Antibody substitutions against a TusA-related sulfurtransferase

The surface that our antibody covers on the Streptomyces TusA-related sulfurtransferase has two parts: strands bearing a mix of acidic and hydrophobic side chains, and a neighbouring helical region rich in arginine. Every structure and outcome below is a prediction from a structural model, plausible but unverified by experiment.

Target sequence: MSAEPHADRAVHALIDAGGEPWSRVRPLLERRCQELPAASLIELHSSDPQVCEAVPGWCAGRGGVVTAHEERDGAALFWIRTPSARSEES

Starting antibody Fv: VH: DVQLQQSGAELVRPGASVKLSCKASGYTYTLYQNHWVKQTPVHGLEWIGAIYFYNGNTAYSQKFKGKATKTADKSSSTAYMELRSLTSEDSAVYYCTIRENFFTDLGYWGQGTLVTVSS VL: DIVMTQSPKSMSMSVGERVTLSCKASENVGNLLSWYQQKPEQSPKLLIYGASTRFTGVPDRFTGSGSATDFTLTLSSVQAEDLADYYCGQRLFGPYTFGAGTKLELK

This is the structural model for those sequences.
Amino acid sequence: MSAEPHADRAVHALIDAGGEPWSRVRPLLERRCQELPAASLIELHSSDPQVCEAVPGWCAGRGGVVTAHEERDGAALFWIRTPSARSEES
Amino acid sequence: DVQLQQSGAELVRPGASVKLSCKASGYTYTLYQNHWVKQTPVHGLEWIGAIYFYNGNTAYSQKFKGKATKTADKSSSTAYMELRSLTSEDSAVYYCTIRENFFTDLGYWGQGTLVTVSS
Amino acid sequence: DIVMTQSPKSMSMSVGERVTLSCKASENVGNLLSWYQQKPEQSPKLLIYGASTRFTGVPDRFTGSGSATDFTLTLSSVQAEDLADYYCGQRLFGPYTFGAGTKLELK
């Protein structure tokens, strides 16, 4: 696997969470990390402030990377690259 | 109010490719997401994927990765989907549909394009 | 993938009757559930999104309810123009998935 996979705006997986709370969104993100090959891209949409606040810390704790973050029409869009090495399963 | 006009029916041979188009009109703001949905009697409605007009990002159902390629032309408000290596399993009605904003769902649908793969 | 199960598969009704359609998700989708109507030879039309919010132009005889895994579409008084297939669909966890539909027929 290359050390730095090229992200060319393609999205491999989508989580369109609406206003779902972090307690619901966190397991979905963890499921994607287990399902997808290393260095894959997860696109997360959320309007919940606690989700939006938690995602960067969650990524840092798991070895993943928020590669982009946008806000649009009261919602946040996160692009998250899955870790190259497997992080702790939750 | 958004109207979606899809390209006409296609009759094609196995192994060929086809490029479908979907032009949005009646809209003065950047569209949020353009989606493609396949419909057959056997499998019903199947989501193929989405493209964002304003940044070109895409998502694909794993089932259709490699089969379908989506692009968009922002200047003409037109989305495209190319289906390659066609087989009889690809015979279907293909809809383009638009999700207008984050809080709604697939609210605007094109008329559908019938693709028939004759073998 | 999240499986959406609709029941009944079909029903025959008289004009003016109350109709209840069921949709069950294999996993908790919160309120990220929509209902679509498809008349013969037409594209789907969005009726309800967010489990209970009517889309623009949808008559108020259509009511969506439910959350998590169990959802209901109710027509309070069926009209002749309501002859169609009805689909539910979830958008929480990609791929977006749809039920197999319920066919509403008039006697």
């Amino acid at each position: 696997m290359s050390a730095e996979p090229h992200a060319d705006r393609a999205v491999h997986a989508l989580i369109d969470a609406g206003g779902e709370p972090w307690s619901r969104v966190r397991p979905l993100l963890e499921r994607r990390c287990q399902e997808l090959p290393a260095a894959s891209l997860i696109e997360l949409h959320s309007s919940d402030p606690q989700v939006c606040e938690a995602v960067p810390g969650w990524c840092a704790g798991r070895g993943g990377v928020v590669t982009a973050h946008e806000e649009r029409d009261g919602a946040a869009l996160f692009w998250i690259r899955t870790p190259s090495a497997r992080s702790e399963e939750s | 109010d958004v109207q979606l006009q899809q390209s006409g029916a296609e009759l094609v041979r196995p192994g060929a490719s086809v490029k479908l188009s979907c032009k949005a009109s009646g809209y003065t703001y950047t569209l949020y997401q353009n989606h493609w949905v396949k419909q057959t009697p056997v499998h019903g409605l199947e989501w193929i994927g989405a493209i964002y007009f304003y940044n070109g990002n895409t998502a694909y159902s794993q089932k259709f990765k490699g089969k379908a390629t989506k692009t968009a032309d922002k200047s003409s408000s037109t989305a495209y989907m190319e289906l390659r290596s066609l087989t009889s399993e690809d015979s279907a009605v293909y809809y383009c549909t638009i999700r207008e904003n984050f809080f709604t769902d697939l609210g605007y649908w094109g008329q559908g394009t019938l693709v028939t793969v004759s073998s | 993938d999240i499986v959406m199960t609709q029941s009944p598969k079909s029903m025959s009704m008289s004009v003016g009757e109350r109709v209840t359609l069921s949709c069950k998700a294999s996993e908790n989708v919160g309120n990220l559930l929509s209902w679509y109507q498809q008349k013969p030879e037409q594209s789907p039309k969005l009726l309800i999104y967010g489990a209970s919010t009517r889309f623009t132009g949808v008559p108020d005889r259509f009511t969506g309810s439910g959350s998590a895994t169990d959802f209901t579409l109710t027509l309070s008084s069926v009209q002749a123009e309501d002859l169609a297939d009805y689909y539910c669909g979830q958008r929480l966890f990609g791929p977006y998935t749809f039920g197999a539909g319920t066919k509403l027929e008039l006697k």

Antibody residues carry H: for the heavy chain or L: for the light chain, and target residues have no prefix. Numbering is sequential along each chain.

At the start, CDR-H2 and CDR-H3 lie over the strands around E43, H45 and W79, while CDR-L1 and CDR-L3 meet the helical residues R24, L28, R31 and R32. D16 forms salt bridges with H:R99 and L:R91. Each step modifies the best design so far, called the parent.

1. Introduce H:N55->E and H:T58->A, and what you get is an improvement in predicted binding. In CDR-H2, H:N55 only grazes E70 and W79, whereas the glutamate forms a salt bridge with R72, although it also sits near the negative E70. H:T58 has no stable contact, but the alanine makes a backbone hydrogen bond to H12. Elsewhere, H:Y32 settles against H45 and H:Y54 eases off R72. Either substitution could account for the gain, and both pass into the new parent.

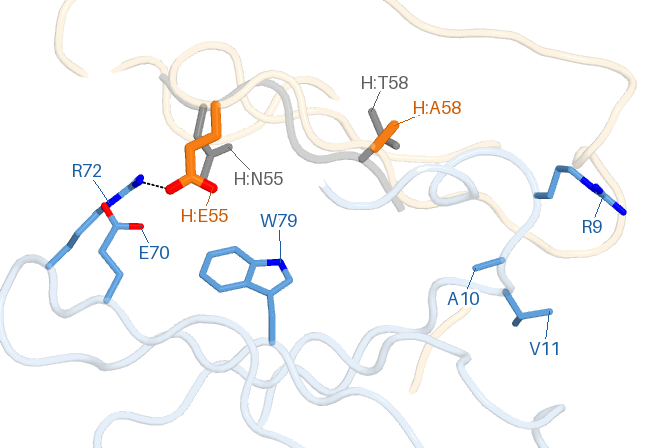
H:N55->E and H:T58->A, with old side chains gray, new ones orange, and target residues R9, V11, E70, R72 and W79 blue. Here and below, any dashes link polar atoms that lie close in one sampled model; the text follows the consensus of the predictions, so the two can differ.

2. Introducing H:A59->Q and L:L92->K sharply lowers predicted affinity. In the parent, H:A59 of CDR-H2 rests against H12 and L14, while L:L92 of CDR-L3 contacts A17 and L28 and pairs its backbone with that of D16. The variant cannot be placed reliably, but longer, polar side chains plausibly fit these largely nonpolar sites poorly. The parent stays.

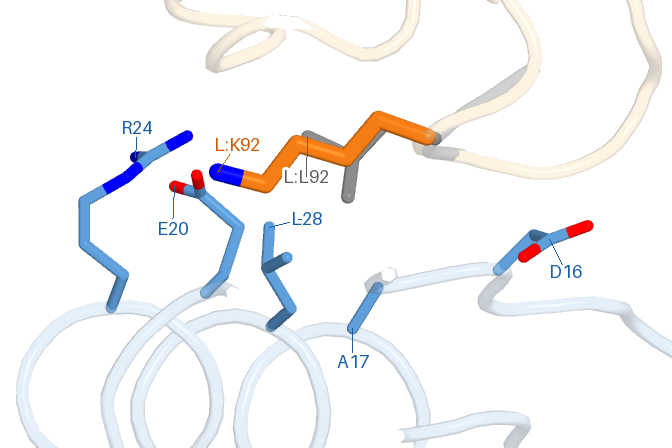
L:L92->K laid onto the parent's pose, near target D16, A17 and L28.

3. The variant with H:Y54->N and L:L92->Y is predicted to perform far worse than the parent. H:Y54 in CDR-H2 only brushes E70 and R72, while L:L92 sits against A17 and L28, where tyrosine may be too bulky. With no trustworthy pose for the variant, we cannot divide the blame. Both substitutions are dropped.

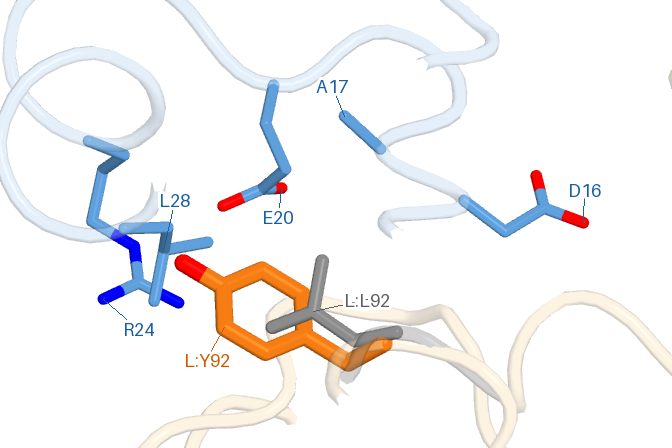
L:L92->Y laid onto the parent's pose, near target D16, A17 and L28.

4. After H:Y32->L and L:V29->E, the computed affinity is much lower. Leucine in CDR-H1 gives up the tyrosine's contact with H45. In CDR-L1, L:V29 just reaches R24, and the glutamate finds no lasting partner despite that nearby positive charge. These small contact changes do not explain so large a drop, though the valine may help shape its loop. We keep the parent.

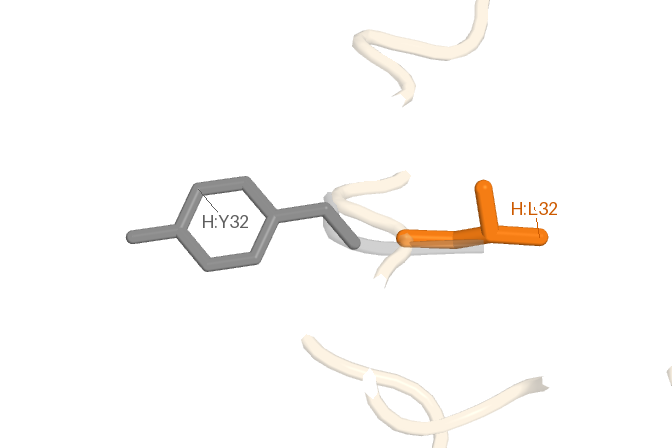
H:Y32->L, with the parent laid onto the new pose and no target residue close enough to draw.

5. Introduce H:Y54->A and L:V29->Y, and the result is a steep decline in predicted binding. Both original residues lie at the rim of the interface, H:Y54 by E70 and R72 and L:V29 by R24. The variant has no dependable pose, and the old contacts say little. Such large changes in side-chain size could disturb the loops themselves. Neither is kept.

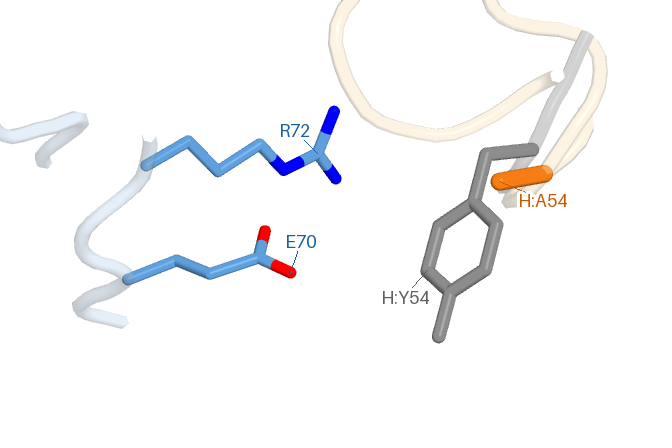
H:Y54->A laid onto the parent's pose, beside target E70 and R72.

6. Introducing L:V29->W and L:F93->L greatly lowers the expected affinity. L:F93 in CDR-L3 nestles among I15, L28, R31 and R32, where a flat ring suits both aliphatic and arginine side chains. Leucine may fill this site less well, and tryptophan may crowd CDR-L1, but there is no reliable pose to check. The parent stands.

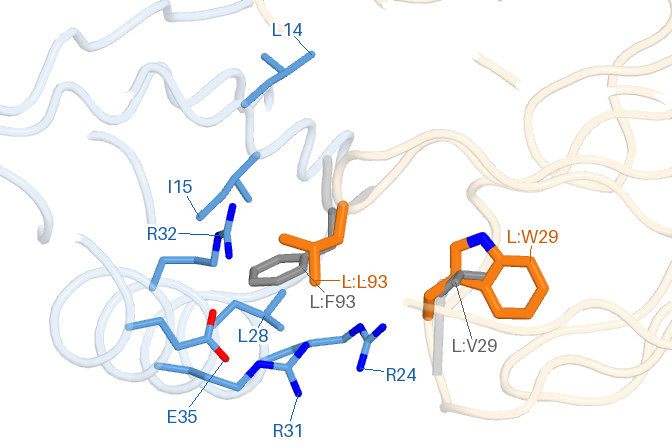
L:F93->L and L:V29->W, with target I15, R24, L28, R31 and R32.

7. The variant carrying H:F102->E, L:N28->D and L:N31->S performs far worse than the parent in the prediction. H:F102 of CDR-H3 covers H45, R72, A75 and L77. In CDR-L1, L:N28 hydrogen-bonds to R24 and L:N31 skims E20. The new binding mode is uncertain, although burying a carboxylate against A75 and L77 is one likely cost. All three are discarded.

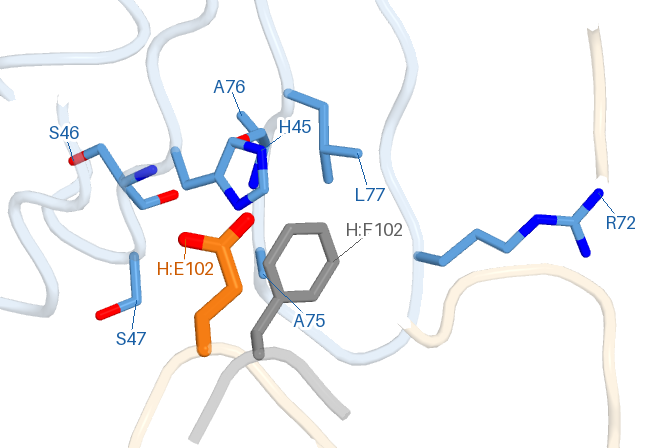
H:F102->E, with target H45, R72, A75 and L77.

8. After H:Y32->L and L:N28->Q, the predicted affinity is about the same. Glutamine still lies against R24 and keeps the backbone hydrogen bond, but loses asparagine's other hydrogen bond to it. H:L32 again leaves H45, while H:F103 gains contact with G74. The tyrosine therefore looks dispensable, which points to L:V29->E as the likelier problem in step 4. The parent is retained.

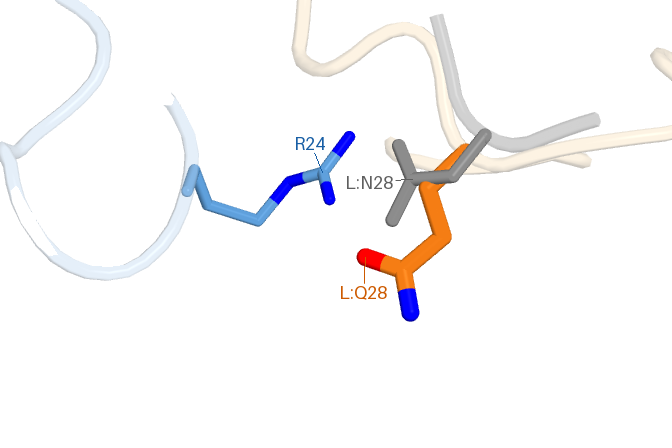
L:N28->Q beside target R24.

9. Introduce L:L32->M and L:L92->F, and you get a large decline in modelled binding. In CDR-L1, methionine touches D16 where leucine meets A17 and E20. L:F92 preserves the contacts with D16, A17 and L28, yet nearby L:G94 loses its backbone hydrogen bond to R32, and H:Y32 leaves H45. The larger ring may distort CDR-L3, though methionine could also be responsible. Neither goes forward.

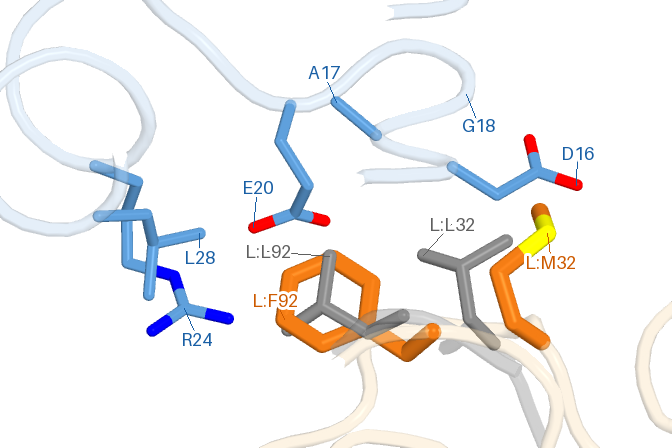
L:L92->F and L:L32->M, with target D16, A17, E20 and L28.

10. Introducing H:F102->Y, L:E27->T and L:G94->Y lowers predicted affinity by a wide margin. The variant has no credible pose, so we reason from the parent. Threonine cannot maintain the CDR-L1 salt bridge from L:E27 to R31. L:G94 hydrogen-bonds through its backbone to L14 and R32, an arrangement that may leave no room for a ring. H:Y102 adds a hydroxyl at the patch around H45. Their separate effects are unresolved, and the parent stays.

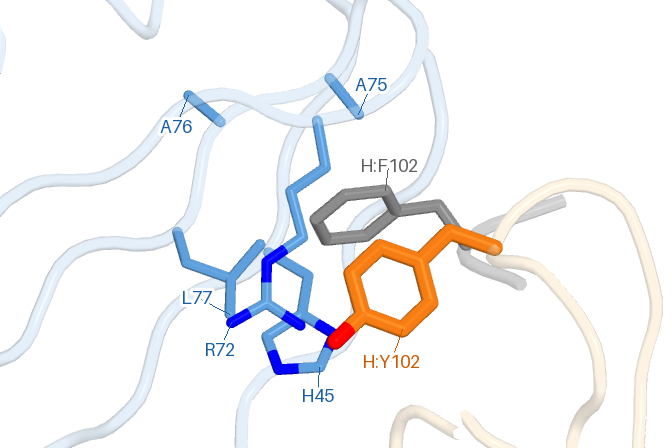
H:F102->Y laid onto the parent's pose, with target H45, R72, A75 and L77.

11. The L:V29->W and L:F93->E variant is expected to bind far worse than the parent. Although glutamate might seem to suit R31 and R32, it cannot replace the ring's nonpolar contact with I15 and L28. The pose is unreliable, and because step 6 also contains L:V29->W, neither step isolates the effect of losing L:F93. Both substitutions are set aside.

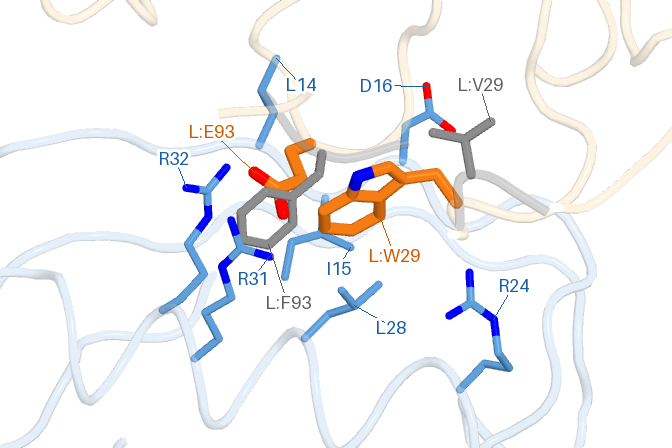
L:F93->E and L:V29->W laid onto the parent's pose, with target I15, R24, L28, R31 and R32.

12. After H:N57->Y and H:F102->Y, the predicted affinity is higher. H:N57 in CDR-H2 hardly reaches W79, but tyrosine spreads across R9, V11, L41 and W79. Its neighbours also engage the target's N-terminal stretch: H:I51 and H:A58 meet P5, and H:E55 makes a backbone hydrogen bond to R9. Contacts from H:Y32 to H45, H:A59 to H12 and H:K65 to A10 disappear. Since H:Y102 keeps the same partners as phenylalanine, H:Y57 is a plausible but unproven source of the gain. This variant becomes the parent.

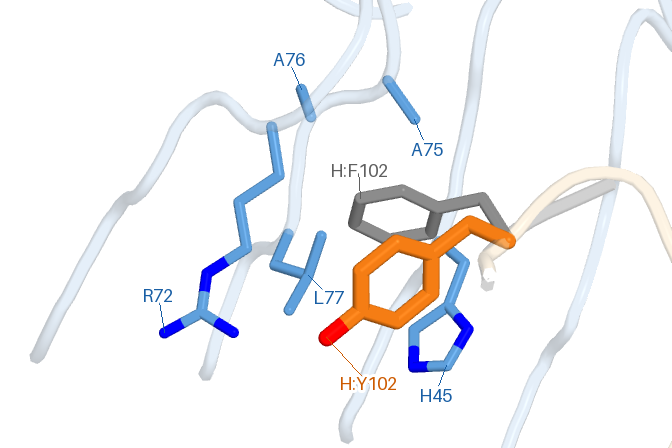
H:F102->Y, with target H45, R72, A75 and L77.

13. Introduce H:E55->N, H:Y57->V and H:Y102->I, and predicted binding falls steeply. Asparagine loses the R72 salt bridge and the contacts with R9 and W79. Valine reaches only H12, and isoleucine keeps H45, A75 and L77 but not R72. The antibody shifts, releasing P5 and the backbone pairing of H:A58 with R9. New contacts, including a hydrogen bond from H:Q33 to E43, apparently do not compensate. The parent is unchanged.

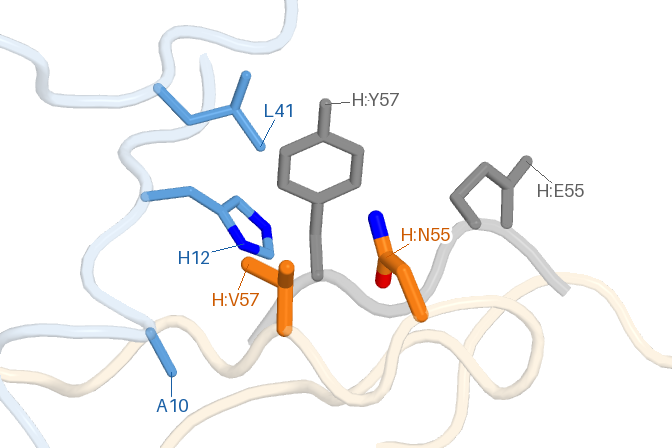
H:Y57->V and H:E55->N, with the parent laid onto the new pose, near target A10, H12 and L41.

14. Introducing H:R99->K, H:Y102->Q and L:F93->W raises the computed affinity. Lysine in CDR-H3 preserves the salt bridge with D16. Glutamine gives up R72 but still lies against H45, A75 and L77 and adds a hydrogen bond to H45, so this site does not require a ring. Tryptophan offers a broader face to I15, L28, R31 and R32. Together these seem to outweigh the lost hydrogen bond from H:Y52 to E43 and lost contacts with P5 and G74. All three enter the new parent.

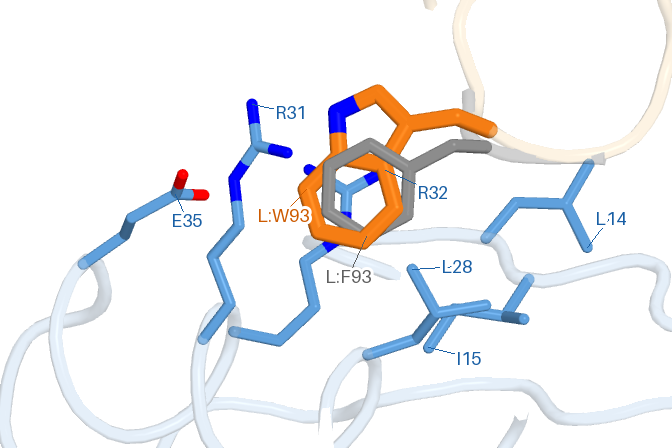
L:F93->W, with target I15, L28, R31 and R32.

15. The variant with H:Y32->P, H:Y57->N and L:W93->F is predicted to perform worse than the parent. Neither H:Y32 nor the proline holds a target contact, and phenylalanine keeps tryptophan's partners. The clearest change is in CDR-H2, where asparagine trades the tyrosine's broad patch for H12, and H:E55 and H:A58 lose their backbone hydrogen bonds to R9. H:Y52 gains hydrogen bonds to E43 and H45. The result fits an anchoring role for H:Y57 without isolating it, and the parent stays.

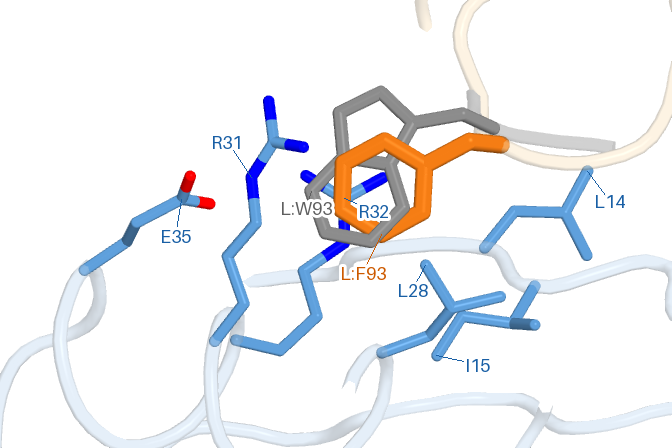
L:W93->F, with target I15, L28, R31 and R32.

The best design comes from step 14 and is predicted to bind far better than the start, with a confidently modelled interface. It carries H:N55->E, H:N57->Y, H:T58->A, H:R99->K, H:F102->Q and L:F93->W.

Final sequence: VH: DVQLQQSGAELVRPGASVKLSCKASGYTYTLYQNHWVKQTPVHGLEWIGAIYFYEGYAAYSQKFKGKATKTADKSSSTAYMELRSLTSEDSAVYYCTIKENQFTDLGYWGQGTLVTVSS VL: DIVMTQSPKSMSMSVGERVTLSCKASENVGNLLSWYQQKPEQSPKLLIYGASTRFTGVPDRFTGSGSATDFTLTLSSVQAEDLADYYCGQRLWGPYTFGAGTKLELK

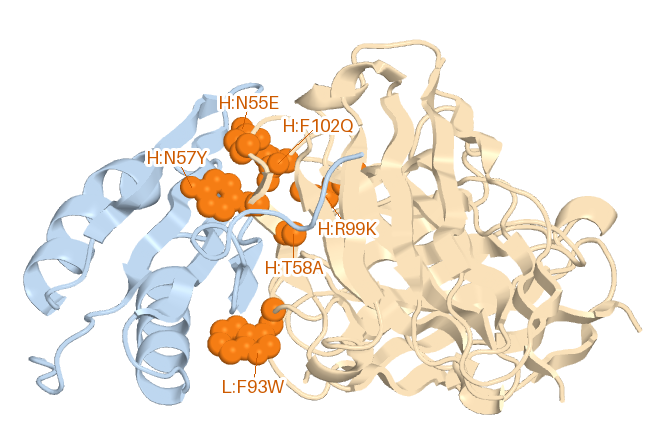
The final complex, with the target pale blue, the antibody pale orange and side chains that differ from the start as orange spheres.

What does this target want from a binder? Around D16, the predictions favor positive charges at H:99 and L:91 and a hydrogen bond from L:Y96, with the backbones of L:L92 and L:G94 paired to D16 and L14. On the helical side, they favor a large aromatic at L:93, an acid at L:27 facing R31, and an amide at L:28 beside R24.

Over the strands, they favor tyrosine at H:57 against V11, L41 and W79, alongside a small H:58 whose backbone pairs with R9 and V11. Glutamate at H:55 belongs to the favored set, though its salt bridge with R72 is absent from the final model. At H:102, an aromatic or glutamine can cover H45, A75 and L77.

The predictions argue against charged or aromatic residues at L:92, acids at L:93 or H:102, bulk at L:94, smaller side chains at H:57, and replacing L:V29 or H:Y54 despite their slight contacts. Each of these cautions rests on combined substitutions, so treat it as an inference.